# Changes to a minibinder against a bacterial antibiotic biosynthesis monooxygenase

The target is a bacterial antibiotic biosynthesis monooxygenase.

Target sequence: MSQSTLFIKHKALPGKREEVRRVWETHLMPSIQERQVHDAYFYCYDDGDPNTIRVFQRYANGADAQAFMQGPAYEAYVAAVTPLLAHPPEIHAATVAWAKDKAAPVSETA

Starting binder sequence: MSEEEREEAREEARVRSIKALIRALKRVIEVIEEYKANPSEEGKAEFLHKLEAALWFADLQASNLVNALNQ

All structures and shifts in binding described here are computed predictions, not experimental observations.

## Arginine 23 to threonine, alanine 53 to valine

Within the binder, changing arginine 23 to threonine and alanine 53 to valine decreases predicted affinity for the target. In the starting design, Arg23 on helix 1 forms a salt bridge with target Glu75 and a hydrogen bond to the backbone of target Gln70. Ala53 on helix 2 rests against target Val78 and Thr82.

The mutant cannot be placed reliably on the target. Threonine lacks arginine's reach and charge, and branched valine suits a helix less well than alanine, so either change could be responsible. The starting design remains the incumbent, the best so far.

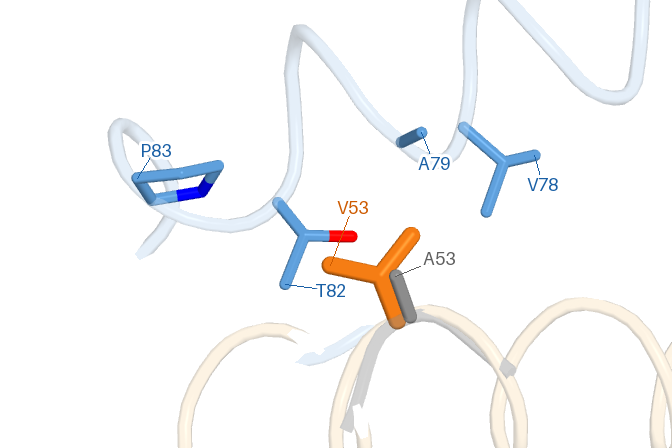
Alanine 53 to valine, overlaid on the earlier complex near target Val78 and Thr82, with the old side chain gray, the new one orange and target residues blue. Only one of the repeated predictions is pictured each time, with dashes for its possible hydrogen bonds; only those that persist from model to model count as bonds in the text.

## Phenylalanine 57 to aspartate

A change is made to the binder, phenylalanine 57 to aspartate, and the predicted outcome for binding is a steep decline. From helix 2, Phe57 lies against target Gln70, Tyr74, Glu75 and Val78. No dependable arrangement emerges for the mutant. Aspartate probably fails because it removes a broad nonpolar surface and brings a negative charge close to Glu75. The incumbent keeps Phe57.

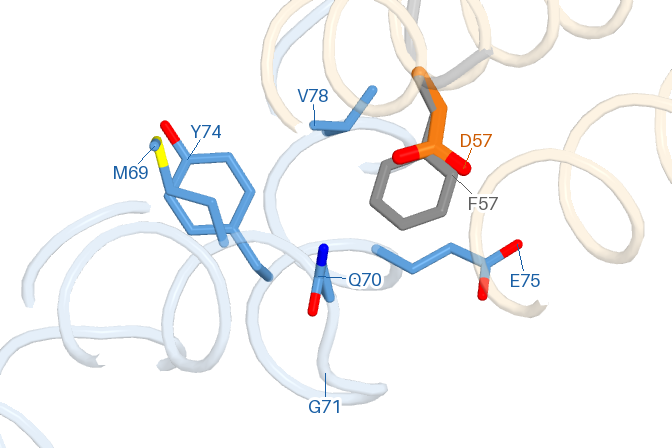
Phenylalanine 57 to aspartate, overlaid on the earlier complex beside target Gln70, Tyr74, Glu75 and Val78.

## Histidine 49 to tyrosine, alanine 68 to leucine

The mutant with histidine 49 to tyrosine and alanine 68 to leucine is expected to bind the target far worse. These positions lie toward opposite ends of binder helix 2, where His49 touches target Pro83 and Ala68 only grazes target Gln66. Both replacements are larger and might crowd the interface, but the mutant's placement is too uncertain to tell. Neither is kept.

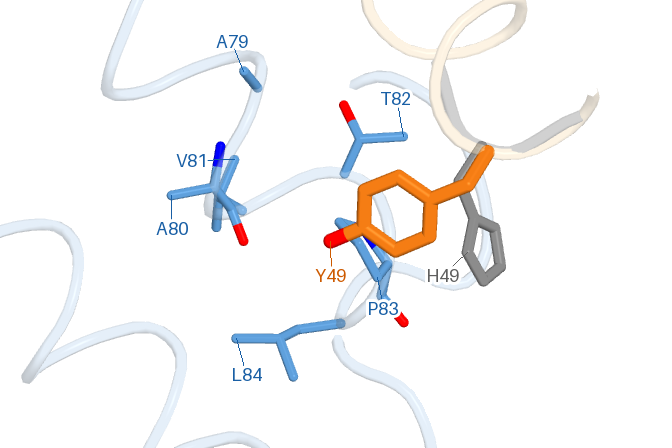
Histidine 49 to tyrosine, superimposed on the earlier complex near target Thr82 and Pro83.

## Leucine 60 to glutamine, glutamine 61 to arginine

Judged against the incumbent, the mutant with leucine 60 to glutamine and glutamine 61 to arginine has a looser predicted hold. On helix 2, Leu60 meets target Met69 and Tyr74, while Gln61 hydrogen-bonds to the Met69 backbone and leans on target Gln70.

The new contacts cannot be assigned with confidence. A polar amide may suit the nonpolar patch poorly, and arginine may be too long to preserve the backbone bond. The incumbent stands.

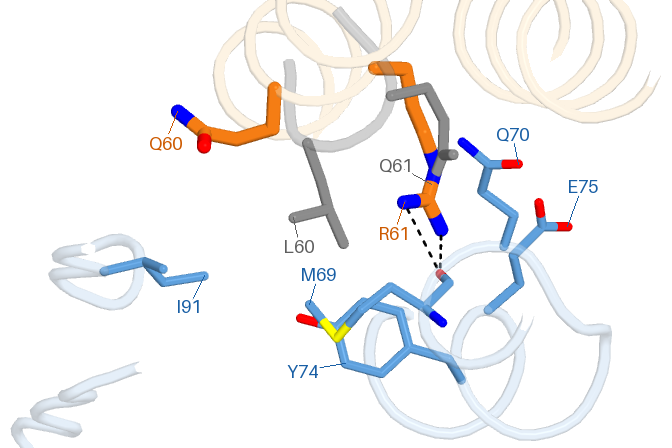
Leucine 60 to glutamine and glutamine 61 to arginine, with target Met69, Gln70 and Tyr74.

## Arginine 6 to tyrosine, glutamine 61 to alanine

Arginine 6 to tyrosine and glutamine 61 to alanine are evaluated together, and the computed call on binding is strongly unfavorable. Binder Arg6, early in helix 1, has no lasting contact with the target, whereas Gln61 bonds to the backbone of target Met69. The mutant finds no clear seat. Alanine cannot make that side-chain bond, which is a plausible cause, although an effect from position 6 cannot be excluded. Both changes are dropped.

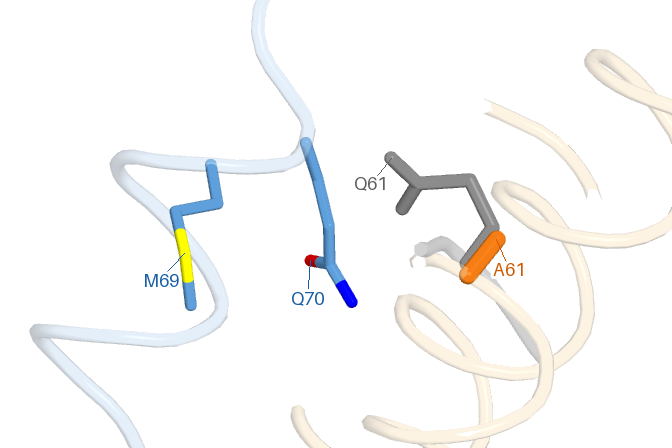
Glutamine 61 to alanine, overlaid on the earlier complex beside target Met69 and Gln70.

## Glutamate 52 to leucine, alanine 68 to glutamine

Owing to glutamate 52 to leucine and alanine 68 to glutamine, the modelled complex weakens greatly. On the incumbent's helix 2, Glu52 lies against target Thr82 and Ala68 brushes target Gln66. These modest contacts do not explain so large a loss, and the mutant gives no trustworthy bound structure. The incumbent is unchanged.

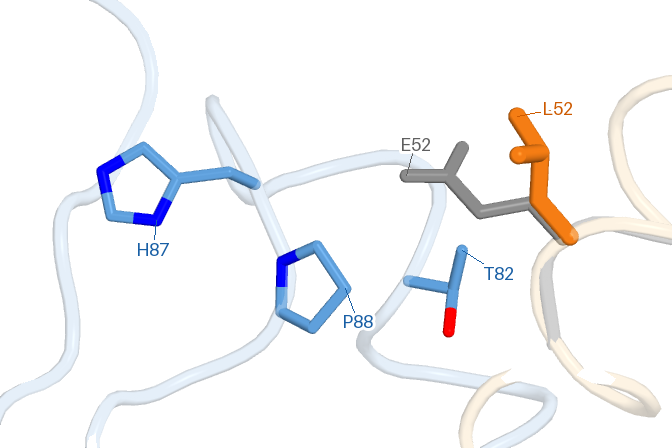
Glutamate 52 to leucine, superimposed on the earlier complex near target Thr82, His87 and Pro88.

## Asparagine 64 to phenylalanine

Within the binder, the asparagine 64 to phenylalanine change increases predicted affinity. Asn64 on helix 2 touches target Gln66 and makes a backbone hydrogen bond with it. Phe64 gives up that bond but spreads across target Gln66, Met69 and Gln70, and the gain likely comes from covering the methionine and the nonpolar stems of the glutamines.

Other contacts shift too. Binder Trp56 reaches target Ile91 and leaves Val81 and Leu85, while binder Leu60 parts from target Met69. This mutant becomes the incumbent.

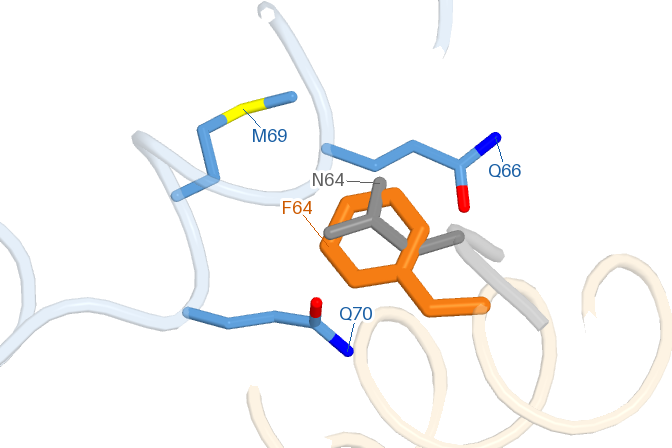
Asparagine 64 to phenylalanine, with target Gln66, Met69 and Gln70.

## Alanine 20 to leucine

The binder receives alanine 20 to leucine, and the predicted outcome is a decline in binding. Ala20 on helix 1 scarcely reaches target Gln70, whereas Leu20 presses against it. Binder Leu60 gains contact with target Tyr74, and binder Gln61 gains a hydrogen bond to Gln70.

However, binder Arg16 no longer rests on target Ala67 and Gln70. The added bulk may displace a more useful neighbor, so that the new contacts bring no net benefit. Ala20 stays.

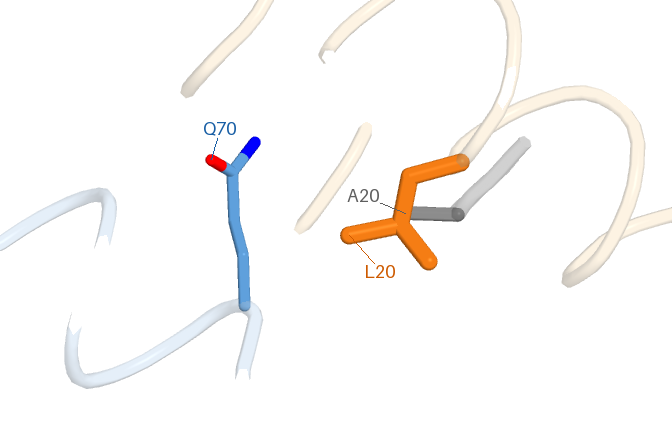
Alanine 20 to leucine, beside target Gln70.

## Lysine 50 to tyrosine, asparagine 67 to serine

The mutant with lysine 50 to tyrosine and asparagine 67 to serine is predicted to bind better. Lys50 has no persistent partner on the target, but Tyr50 settles against target Thr82 and Pro83. Farther along helix 2, Ser67 hydrogen-bonds to target Gln66, which Asn67 only skims.

Aromatic rings often sit well on proline, and the hydrogen bond could also help, so this mutant cannot apportion the gain. Both changes enter the incumbent alongside Phe64.

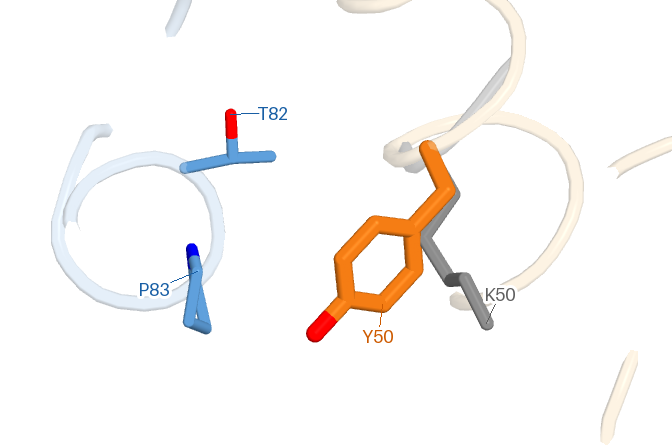
Lysine 50 to tyrosine, with target Thr82 and Pro83.

## Lysine 36 to leucine, alanine 53 to phenylalanine

Compared with the incumbent, the mutant with lysine 36 to leucine and alanine 53 to phenylalanine has a much firmer predicted hold. Position 36 on helix 1 makes no consistent target contact before or after. Ala53 now touches only target Thr82, while Phe53 also extends to target loop residues Leu85, His87 and Pro88.

The ring plausibly fills space that alanine leaves open, though it is not tested alone and Leu36 might contribute through the binder's fold. Both changes are carried forward.

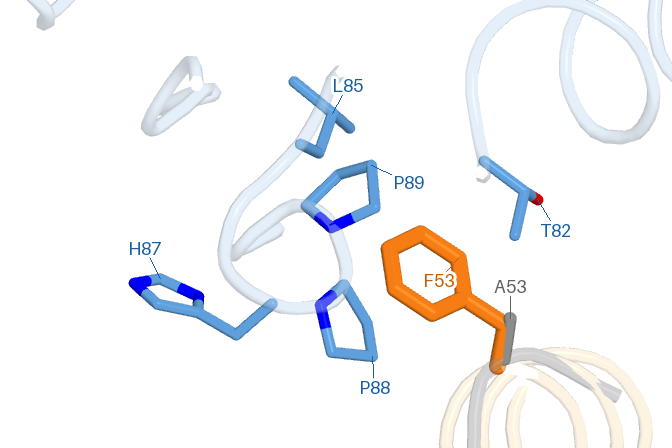
Alanine 53 to phenylalanine, with target Thr82, Leu85, His87 and Pro88.

## Glutamate 52 to asparagine, phenylalanine 53 to tyrosine

Glutamate 52 to asparagine and phenylalanine 53 to tyrosine are assessed as a pair, and the predicted effect on binding is very unfavorable. Binder Asn52 touches target Pro88, as Glu52 does in the incumbent. Tyr53 retains the partners of Phe53 and adds a hydrogen bond to the backbone of target His87.

The contacts do not account for the loss. Burying a hydroxyl may cost more than its bond returns, or the charge of Glu52 may matter, since the earlier mutant lacking it also fares badly. The incumbent stands.

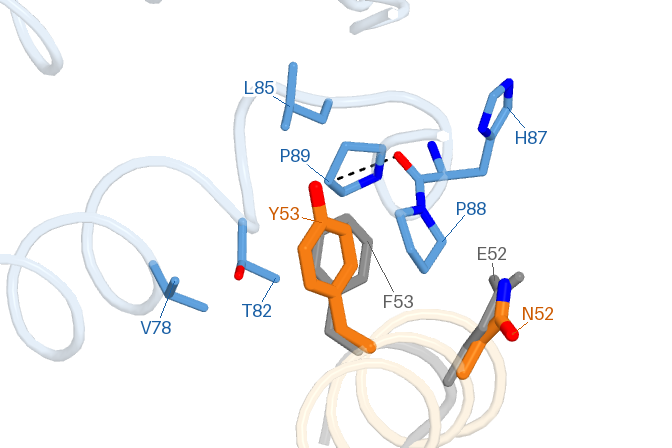
Glutamate 52 to asparagine and phenylalanine 53 to tyrosine, near target Thr82, Leu85, His87 and Pro88.

## Serine 67 to asparagine

With serine 67 to asparagine, the modelled complex stays about as strong as before. The restored asparagine hydrogen-bonds to target Gln66 just as serine does, so either small polar residue appears adequate. This suggests that Tyr50 supplies most of the gain from the earlier pairing, although the binder has changed since then. The incumbent retains Ser67.

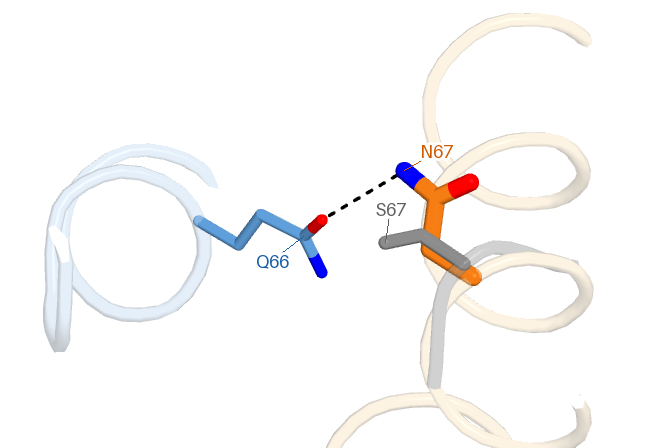
Serine 67 to asparagine, beside target Gln66.

## Serine 17 to asparagine, glutamine 61 to histidine

Changing the binder's serine 17 to asparagine and glutamine 61 to histidine lowers its computed affinity. Asn17 on helix 1 preserves serine's hydrogen bond to target Gln70. His61 lies against Gln70 but lacks glutamine's bond to the target Met69 backbone. Binder Arg16 also loses its packing against target Ala67 and Gln70, and binder Ser67 its bond to target Gln66.

The result fits a need for glutamine's reach and geometry at position 61, though each replacement there comes with a second change. Neither change is kept.

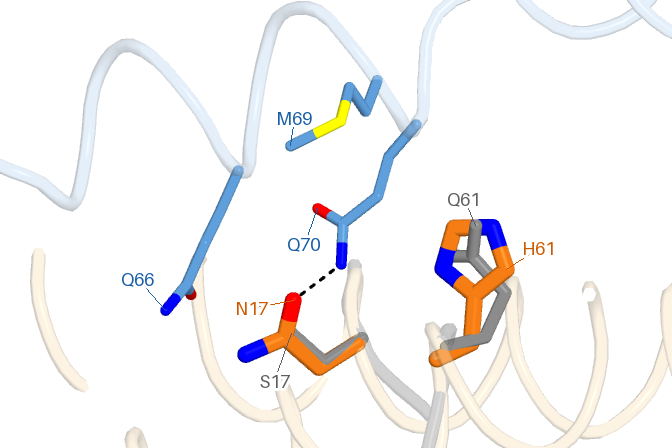
Serine 17 to asparagine and glutamine 61 to histidine, with target Gln66, Met69 and Gln70.

## Histidine 49 to isoleucine, phenylalanine 57 to threonine

Two changes are made, histidine 49 to isoleucine and phenylalanine 57 to threonine, and predicted binding declines sharply. In the incumbent, His49 hydrogen-bonds to the backbone of target Thr82 and Leu85, and Phe57 covers target Tyr74, Glu75 and Val78.

How the mutant would dock is unresolved. Isoleucine's side chain cannot form hydrogen bonds, and threonine offers much less surface than phenylalanine, so either could undermine the interface. Both are discarded.

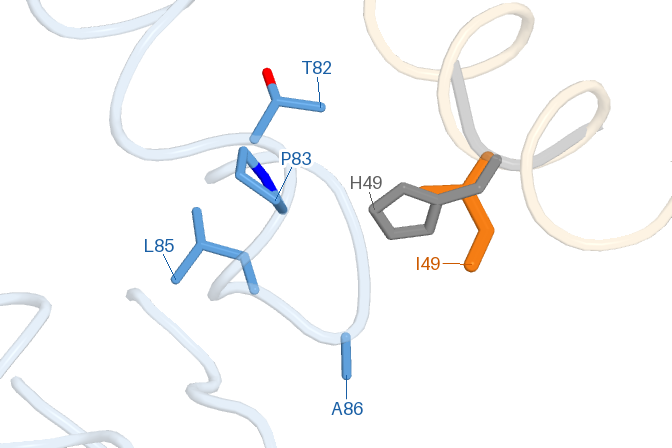
Histidine 49 to isoleucine, overlaid on the earlier complex near target Thr82, Pro83 and Leu85.

## Tryptophan 56 to tyrosine, phenylalanine 64 to tyrosine

The mutant with tryptophan 56 to tyrosine and phenylalanine 64 to tyrosine is expected to bind much worse. On helix 2, Trp56 spans target Val78, Pro88, Pro89 and Ile91 and hydrogen-bonds to the Pro89 backbone. Tyr56 keeps only the packing against the prolines, while Tyr64 has the same partners as Phe64.

Losing the larger indole ring and its hydrogen bond is a likely explanation, but the hydroxyl at position 64 could also carry a cost. The incumbent remains.

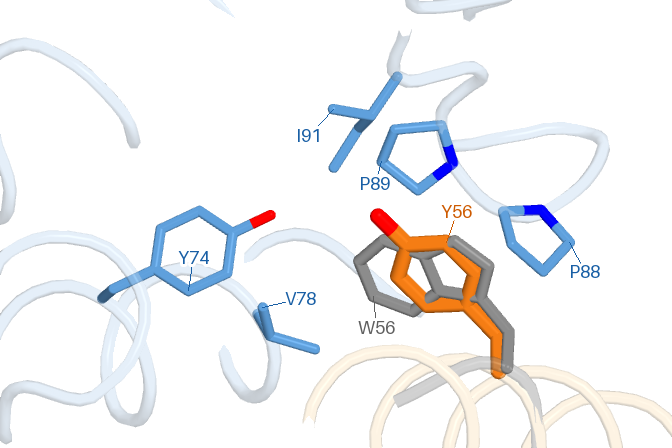
Tryptophan 56 to tyrosine, with target Val78, Pro88, Pro89 and Ile91.

## Serine 17 to threonine, arginine 23 to lysine

Against the incumbent, the mutant with serine 17 to threonine and arginine 23 to lysine has a looser modelled hold. Thr17 maintains the hydrogen bond to target Gln70. Lys23 lies along target Glu75 and keeps the salt bridge, but lacks arginine's bond to the Gln70 backbone. Binder Arg16 also stops packing against Gln70.

Positive charge alone may be insufficient at position 23, although threonine's extra methyl group could also disturb this region. Neither change is adopted.

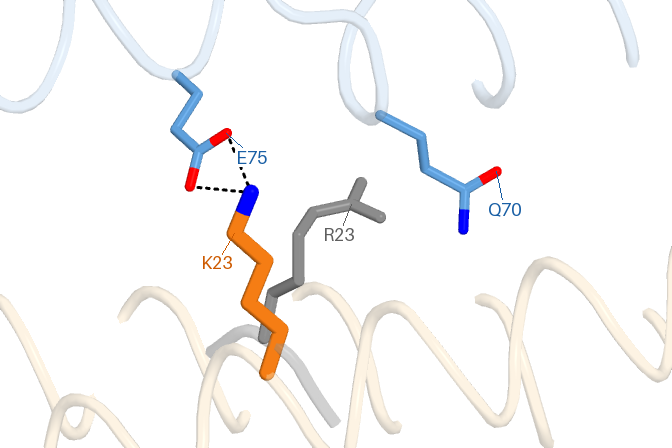
Arginine 23 to lysine, with target Gln70 and Glu75.

## The resulting design

The best design overall is the incumbent carrying lysine 36 to leucine, lysine 50 to tyrosine, alanine 53 to phenylalanine, asparagine 64 to phenylalanine and asparagine 67 to serine. It is predicted to bind far better than the starting design, and its interface is modelled with confidence.

Final binder sequence: MSEEEREEAREEARVRSIKALIRALKRVIEVIEEYLANPSEEGKAEFLHYLEFALWFADLQASFLVSALNQ

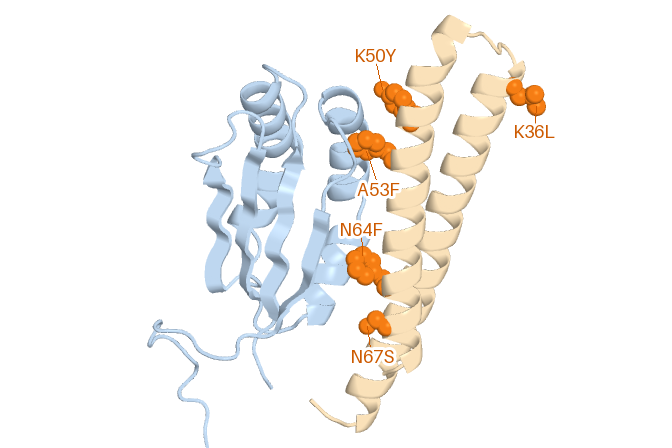
The whole final complex, with the target pale blue, the binder pale orange and side chains that differ from the start as orange spheres.

## What this target wants from a binder

The predictions favor an aromatic face along binder helix 2. Tyr50 meets target Thr82, Phe53 and Trp56 cover the target loop from Leu85 to Pro89, and Phe57 lies over target Tyr74 and Val78. Nonpolar Leu60 touches target Ile91. Phe64, across target Gln66, Met69 and Gln70, is the only gain traced to a single change.

They also favor keeping polar side chains that reach the target's backbone: binder His49 to Thr82 and Leu85, Gln61 to Met69, and Arg23 to Gln70, with its salt bridge to target Glu75. This support comes from paired changes, as does the case for keeping Glu52. Binder position 20 does better with alanine than leucine, and position 67 accepts serine or asparagine.

The predictions argue most directly against aspartate at binder position 57 and added bulk at position 20. They also counsel against seemingly conservative swaps, such as tyrosine at 53, 56 or 64 and lysine at 23, each of which appears in a mutant with weaker computed binding.